An antibody Fv against a helix-turn-helix protein

The starting design is an antibody Fv that lies across both the helices and the strands of its target, a helix-turn-helix domain-containing protein from Phyllobacteriaceae. Everything described here, structures and outcomes alike, is a plausible but untested prediction from a structural model.

Target sequence: MTATDPLLKAREVADMLRISIPSLYRRIDDGTIPPPIKLGHLSRWSRADVMAALASAKGREAAHGRSR

Starting design: VH: EVKLVESGGGLVQPGGSLKLSCATSGFTVSSFNMYWVRQNSEKRLEWVAFIRGKNGKIFYADIVKGRFTISRDNAKNTLYLQMSRLKSEDTAMYYCTRYDLRYDPESNEDYVDDDWGQGTLVTVSA VL: DIQMTQTTSSLSASLGDRVTISCRASQDVDEILNWYQQKPDGTVKLLIFYAEYLNSGVPSRFSGSGSGTDYSLTISNLEQEDIATYFCQQTEDYPYTFGGGTKLEIL

The two are predicted to dock like this:
């Protein structure tokens, strides 16, 4: 993880995933997306953590789509 | 039908205590995020306390922390607010509320379960 | 605490008008902002959640917008039933704070 990897706001995360902000918070509540890092009152996400969570969600969907 | 009915308000002297109740029906109180919100005589709304349905975690506004306790009785489907060391600035109409972010897969739309009771008046006066 | 400011405490308009009610946060609330309507009888109802999403059952003449610290509620084609006080609230971080309200009167 590099020092130049910028933290993302909720809108930026939602846009990156092509979902609504309400959907983002539902995905946080169900554990699909990590909760934000709190900087005082501010909520921010690491891009790497969001991308890692997305990769894990794709793996889970592939497994659920198989009858084994 | 969802209903929230607050009770337990009244007139109390400074330093006194009251316990507010919110009887709920039409949903399971422990499954939803539940709040106490108050409105003073100048019509200002102020969030007081929150209990998270999922894990029961509790949060308070700083101005009531240490004096108020939110709790719930799942068997009675009831939310409570125990108030102690009351001050004149605690005079308000106290509302029990539900606010829970939901999703309707049929319409593919997000919505909020938003419910407010009618309120119970607490007056702190010498 | 995050302070929410509605600088206009009272607003008068005519039936059919379009009005905009403003709300400013003391810091970025990342669009996690609600708009509530309180009727004269005291009844409170959520209109808009997360800055822009219309809640179920709310007429489409209501809309919300904004980002960062500046948010607004727009009511188009005002109707008599829109006589109420409108409050913004942030739920980005504790304590969840409300604006002071904007009372709408129809001439």

Numbering is sequential along each chain. Binder residues are labelled heavy or light. The heavy chain meets the target's helical surface around Pro22, Arg26 and Asp29. Light CDR-L2 lies against target Ser20 to Tyr25, while acidic residues in CDR-L1 and CDR-L3 face target Lys9, Arg11, Lys38, His41 and Arg44. Each candidate is made from, and compared with, the best design so far, called the baseline.

The first candidate is light Asp93Tyr, in CDR-L3, where the aspartate forms a salt bridge with target Lys38 and both hydrogen-bonds to and packs against His41. Predicted affinity is lower. The model cannot place this variant with confidence, so its contacts are unknown, but tyrosine cannot supply the lost charge.

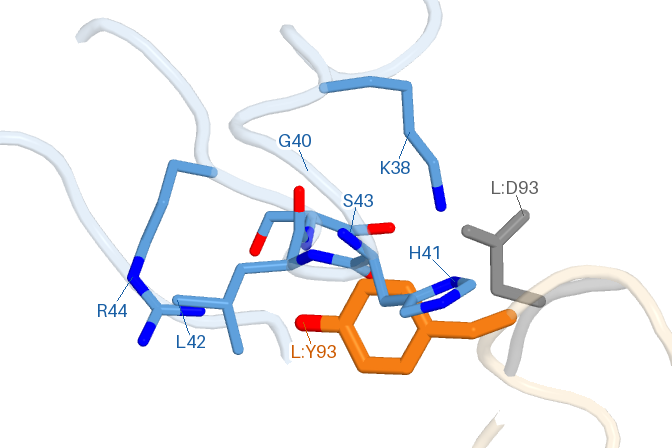
Light Asp93Tyr laid onto the earlier design's pose near target Lys38 and His41, with the old side chain gray, the new one orange and target residues blue. Only one of the repeated predictions is pictured each time, with dashes for its possible hydrogen bonds; some don't hold up in repeat predictions, and the text doesn't count them.

Heavy Asp110Ser changes a CDR-H3 residue that hydrogen-bonds to target Ser20, rests on Pro22 and pairs with Arg26. Computed binding goes down. Again the pose is uncertain, though losing the arginine's charged partner is a plausible cause.

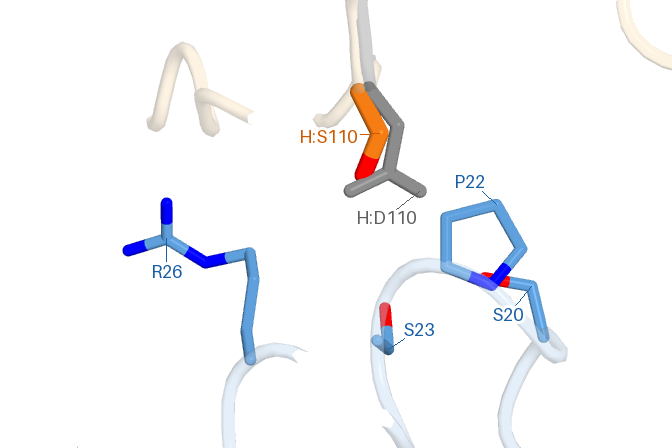
Heavy Asp110Ser with target Ser20, Pro22, Ser23 and Arg26.

Next come heavy Arg102Gly, light Tyr50Val and light Glu92Asp. The arginine only grazes target Arg26, the tyrosine covers Ile21, Pro22 and Tyr25, and the glutamate hydrogen-bonds to Ser43 and, through its backbone, Lys38. The candidate comes out ahead in the prediction and becomes the baseline. Heavy Gly102 makes a backbone hydrogen bond to target Arg26. Light Val50 keeps target Ile21 and Pro22, and light Asp92 keeps Lys38 and one bond to Ser43, while heavy Leu101 leaves Pro22. Removing a positive charge beside target Arg26 may help, but no replacement is tested alone.

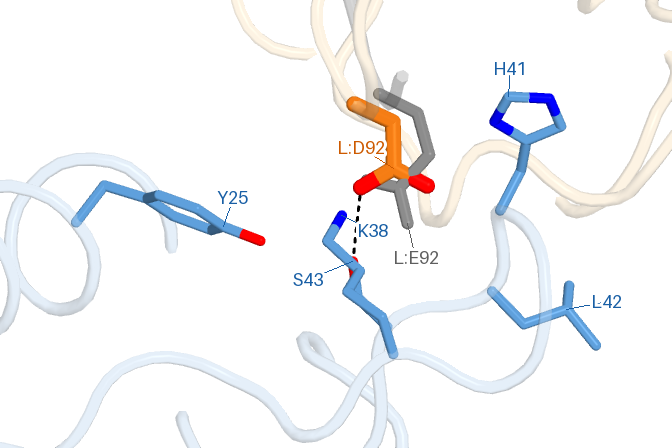
Light Glu92Asp with target Tyr25, Lys38, His41 and Ser43.

Light Asp28Glu and light Tyr94Lys follow. In this baseline the aspartate pairs only with target Lys9, and the tyrosine brushes His41. Predicted affinity is much higher, and both are carried forward. Light Glu28 bridges target Lys9 and Arg44, presumably helped by its extra methylene. Light Lys94 hardly touches target His41, though it may share the credit.

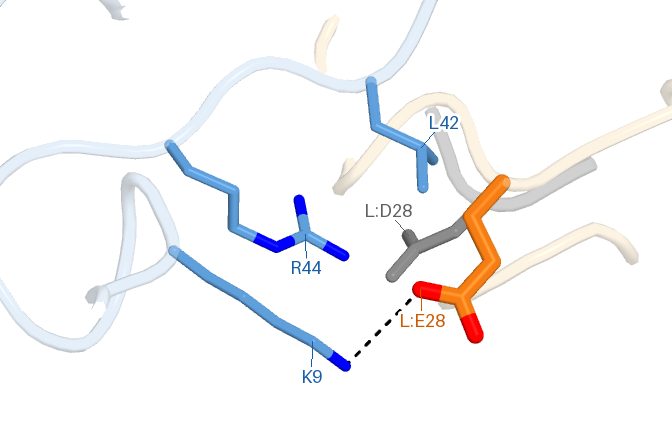
Light Asp28Glu with target Lys9, Leu42 and Arg44.

Heavy Leu101Tyr and light Tyr53Arg replace a leucine lying on target Arg26 and a tyrosine lying on Ser20 and Pro22. The pair is predicted to impair binding. Heavy Tyr101 packs against target Pro22 and Tyr25 instead, and light Arg53 just skims Ser20. Losing the light-chain ring against the proline may be the cost.

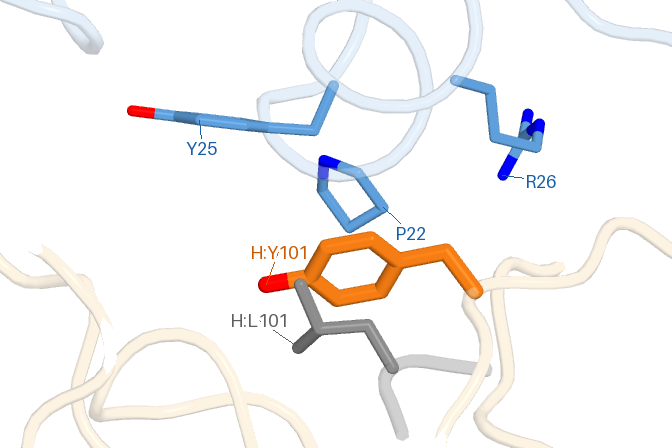
Heavy Leu101Tyr with target Pro22, Tyr25 and Arg26.

The next candidate combines heavy Asn33Asp, light Asp92Glu and light Lys94Pro. The asparagine has no lasting contact, the aspartate bonds to target Lys38 and Ser43, and the lysine brushes His41. It comes out behind in the prediction. Heavy Asp33 and light Pro94 add no contacts, and light Glu92 holds target Ser43 but loses the backbone bond to Lys38, perhaps because CDR-L3 shifts.

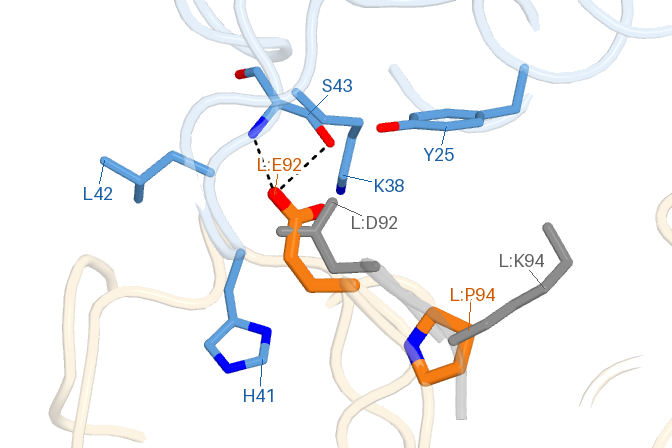
Light Asp92Glu and Lys94Pro with target Lys38, His41 and Ser43.

Heavy Lys54Tyr, in CDR-H2, comes with light Glu28Phe. The lysine rests against target Asp29, and the glutamate bridges Lys9 and Arg44. Computed binding drops. Heavy Tyr54 spreads over target Asp29 to Gly31, light Phe28 finds Leu42, and hydrogen bonds appear from heavy Asn33 to Asp29 and heavy Asp110 to Ser23. However, both bridges at light 28 go, as do those from heavy Asp110 to target Arg26 and light Glu52 to Arg11. The new contacts apparently cannot repay the lost charge pairs.

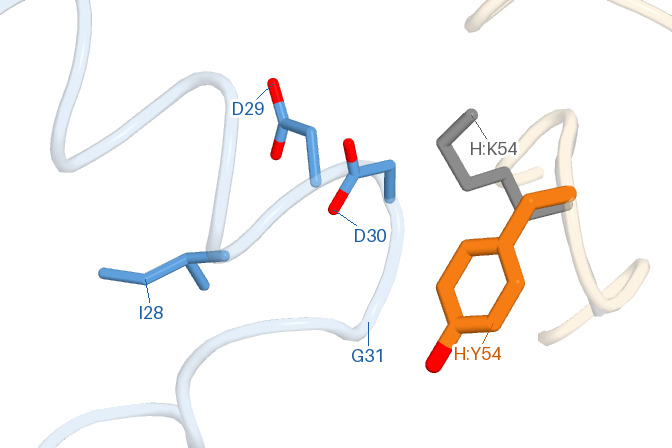
Heavy Lys54Tyr near target Asp29, Asp30 and Gly31, with the old binder laid onto the new pose.

Light Asp30Thr and light Tyr53Val change residues that pair with target Arg44 and cover Ser20 and Pro22, respectively. Predicted affinity is far lower. No reliable pose emerges, and the missing charge, the missing ring or both could be responsible.

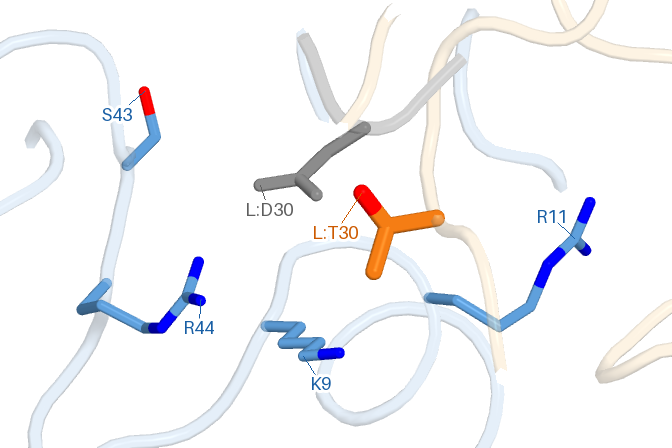
Light Asp30Thr with target Lys9, Arg11 and Arg44.

Heavy Lys54Arg, light Asp92Glu and light Lys94Leu alter the contacts with target Asp29, with Lys38 and Ser43, and, marginally, with His41. Computed binding goes down sharply. Heavy Arg54 bonds to the backbone of target Asp29 and touches Asp30. Light Glu92 bonds to target Tyr25 and Ser43 but loses Lys38, and light Leu94 stays peripheral. Heavy Asp110 gains target Ser23 and loses its bridge to Arg26, suggesting an unfavorable shift across the interface.

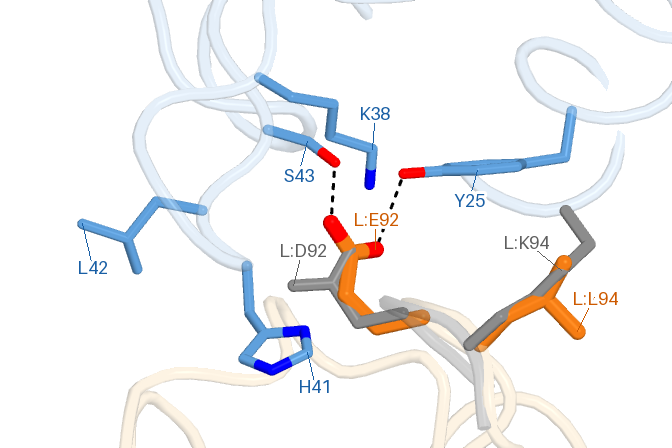
Light Asp92Glu and Lys94Leu with target Tyr25, Lys38, His41 and Ser43.

Light Gln27Ile, Asp92Glu and Asp93Pro arrive together. The glutamine lies against target His41, and the aspartates hold Lys38, His41 and Ser43 between them. This candidate falls far behind in the prediction. Light Ile27 and Pro93 merely pack against target His41, while light Glu92 takes over the Lys38 salt bridge, keeps Ser43 and touches Tyr25. New hydrogen bonds join heavy Asp110 to target Ser23 and the light Asp1 backbone to His41. They seem a poor substitute for light Asp93, and proline may also distort the loop.

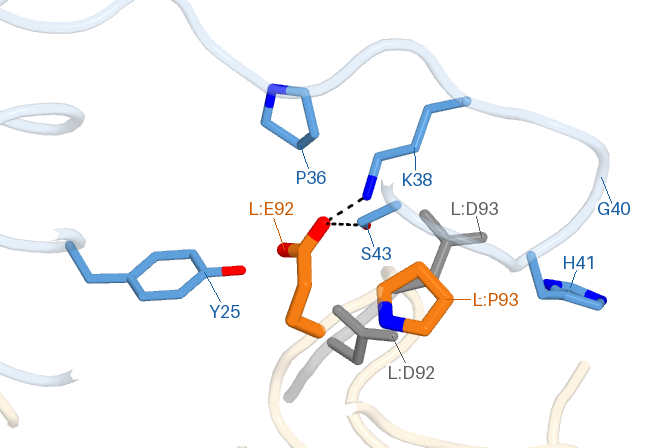
Light Asp92Glu and Asp93Pro with target Tyr25, Lys38, His41 and Ser43.

Heavy Arg52Asp, light Glu31Ile and light Tyr53Ile act on a salt bridge to target Asp29, another to Arg11, and packing over Ser20 and Pro22. They are predicted to impair binding severely. The pose is unresolved, but two charge pairs are removed, and an acid facing target Asp29 would be expected to repel it.

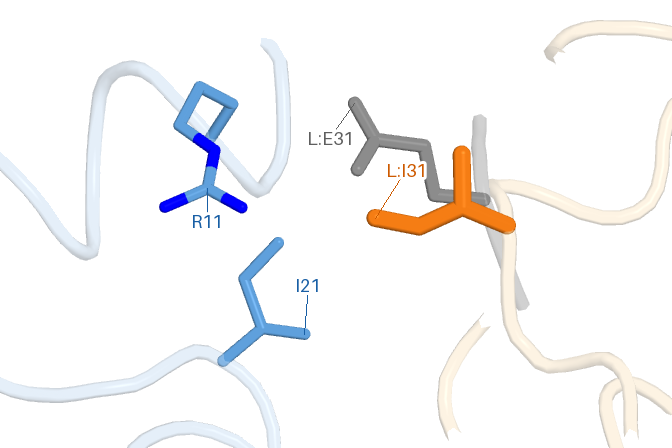
Light Glu31Ile with target Arg11 and Ile21.

Light Gln27His changes only the CDR-L1 glutamine lying against target His41. It is predicted to improve binding and becomes the baseline. The histidine packs against the same residue, so the contacts do not explain the gain.

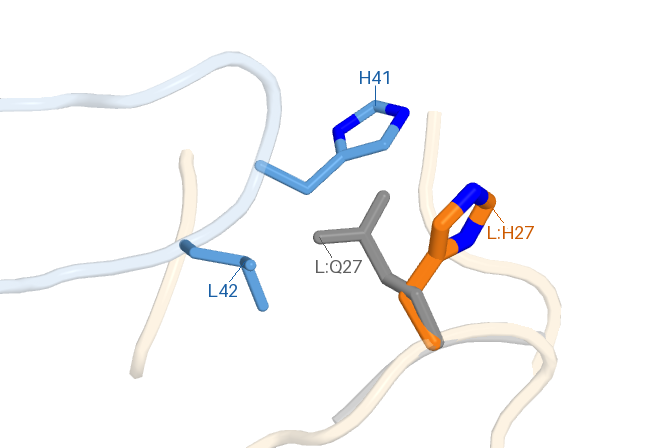
Light Gln27His with target His41 and Leu42.

Heavy Tyr103Gly removes a CDR-H3 ring that lies on target Arg26. Predicted affinity is lower. The glycine only grazes target Asp29, and Arg26 loses both its hydrogen bond from heavy Gly102 and its salt bridge with heavy Asp110. The tyrosine probably organizes this whole cluster.

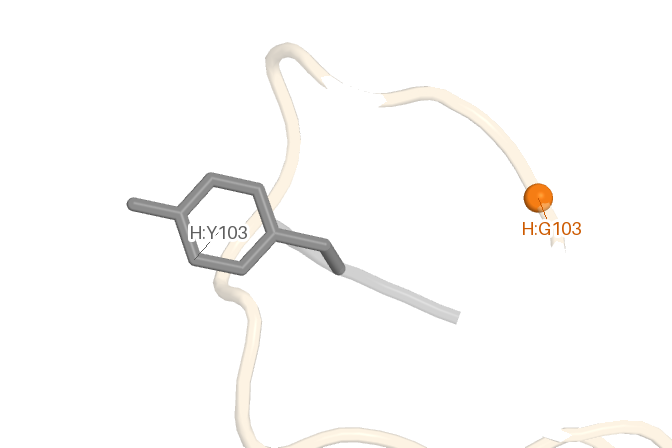
Heavy Tyr103Gly, with the old binder laid onto the new pose and no target residue close enough to draw.

Heavy Lys54Arg is now paired with light Ile32Phe. The lysine touches target Asp29 and the isoleucine Tyr25. Computed binding falls steeply. Heavy Arg54 adds a bond to the backbone of target Asp29, and light Phe32 reaches Ala10 and Ile21 as well as Tyr25. Crowding is possible, but these added contacts do not account for the loss.

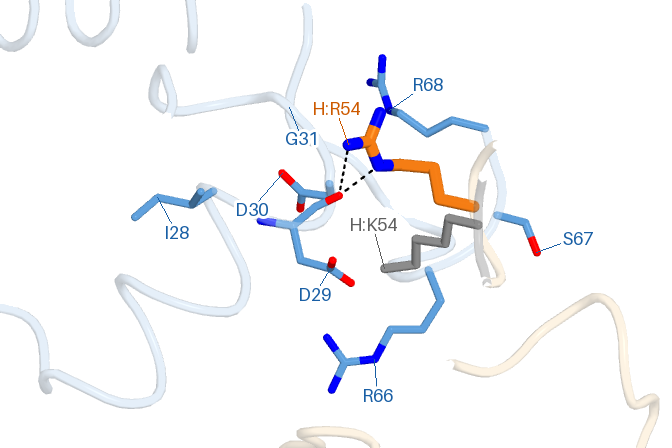
Heavy Lys54Arg with target Ile28 to Gly31 and Arg66 to Arg68.

Light His27Ala trims the side chain lying against target His41. Predicted affinity is essentially unchanged, and the baseline keeps histidine. Alanine still makes the contact, so a ring appears unnecessary here.

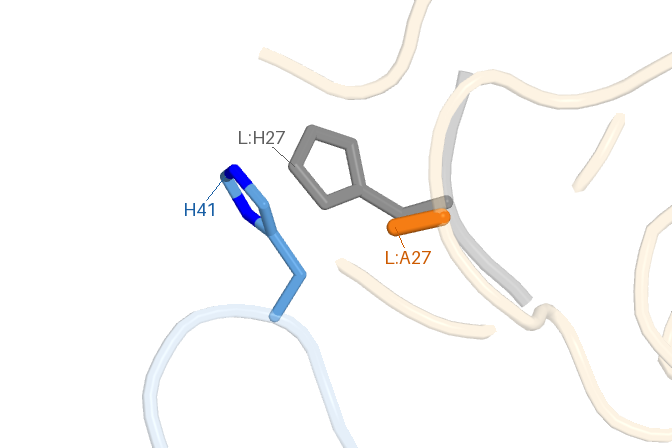
Light His27Ala with target His41.

Heavy Leu101Val and light Tyr53Asp change a leucine now lying on target Tyr25 and Arg26 and a tyrosine on Pro22. The candidate comes out well behind in the prediction. Heavy Val101 packs on target Pro22 and Arg26, while light Asp53 makes no lasting contact. A carboxylate is probably a poor cover for proline, though the valine may contribute too.

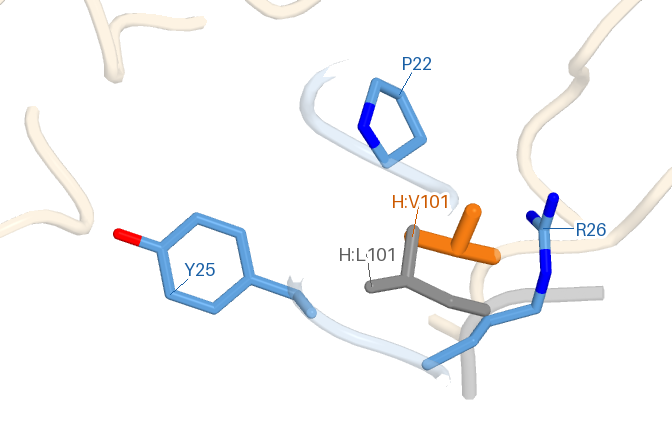
Heavy Leu101Val with target Pro22, Tyr25 and Arg26.

Light Asp93Tyr is tried on the current baseline, where the aspartate still engages target Lys38 and His41. Computed binding goes down a long way. Tyrosine retains packing on target His41 but neither the salt bridge nor the hydrogen bond, suggesting that those polar contacts are what matter.

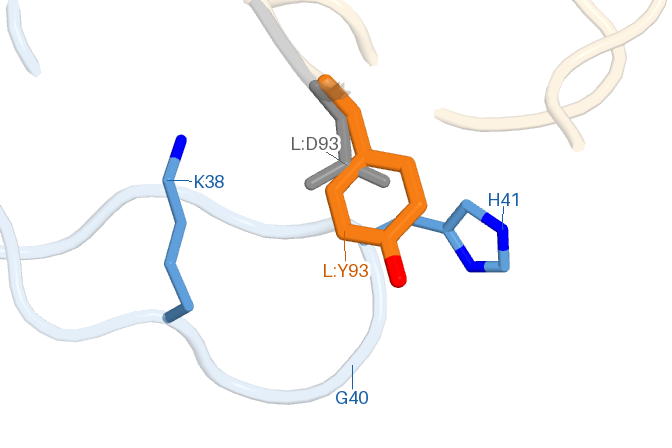
Light Asp93Tyr with target Lys38, Gly40 and His41.

Light His27Gln and light Asp93Ser change two residues touching target His41, the aspartate also pairing with Lys38. Predicted affinity is much lower. Both keep their contacts with target His41, including the hydrogen bond from light 93, but the Lys38 bridge disappears. Returning to glutamine presumably costs something, and the missing charge probably adds to it.

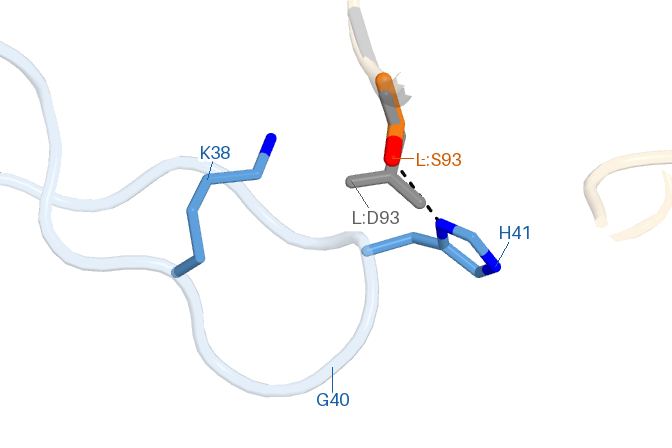
Light Asp93Ser with target Lys38, Gly40 and His41.

The best design carries heavy Arg102Gly and light Gln27His, Asp28Glu, Tyr50Val, Glu92Asp and Tyr94Lys. Its predicted affinity is far higher than the starting design's, and its interface is modelled with moderate confidence.

Final design: VH: EVKLVESGGGLVQPGGSLKLSCATSGFTVSSFNMYWVRQNSEKRLEWVAFIRGKNGKIFYADIVKGRFTISRDNAKNTLYLQMSRLKSEDTAMYYCTRYDLGYDPESNEDYVDDDWGQGTLVTVSA VL: DIQMTQTTSSLSASLGDRVTISCRASHEVDEILNWYQQKPDGTVKLLIFVAEYLNSGVPSRFSGSGSGTDYSLTISNLEQEDIATYFCQQTDDKPYTFGGGTKLEIL

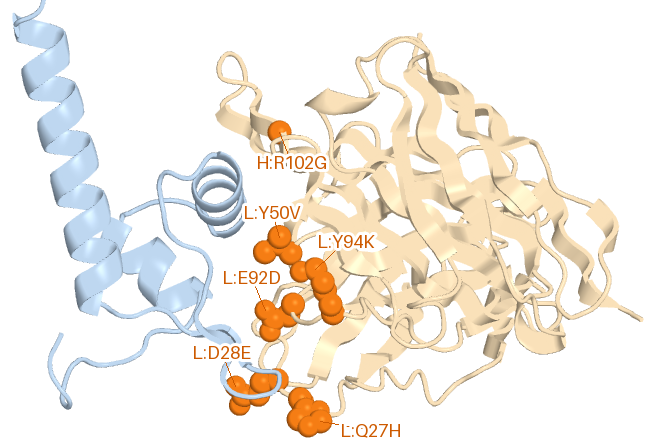
The final complex, with the target pale blue, the binder pale orange and side chains that differ from the start as orange spheres.

Against this target, the predictions favor acids facing the basic residues: light Glu28 and Asp30 at target Lys9 and Arg44, light Glu31 and Glu52 at Arg11, light Asp93 at Lys38, and heavy Asp110 at Arg26. Target Arg26 also wants the ring of heavy Tyr103 and takes a backbone bond from heavy Gly102. Single replacements support light Asp93, heavy Asp110 and heavy Tyr103 most directly, while the other preferences rest on combinations or contacts alone.

Around these, the predictions favor heavy Arg52 and Lys54 at target Asp29, light Asp92 at Ser43, and nonpolar or aromatic cover for Ile21, Pro22 and Tyr25 from light Ile32, Phe49, Val50 and Tyr53 and heavy Leu101. Light 27 accepts histidine or alanine beside target His41. They argue against trading salt bridges for packing and, more tentatively, against removing the ring at light 53, lengthening light 92 or enlarging heavy 54.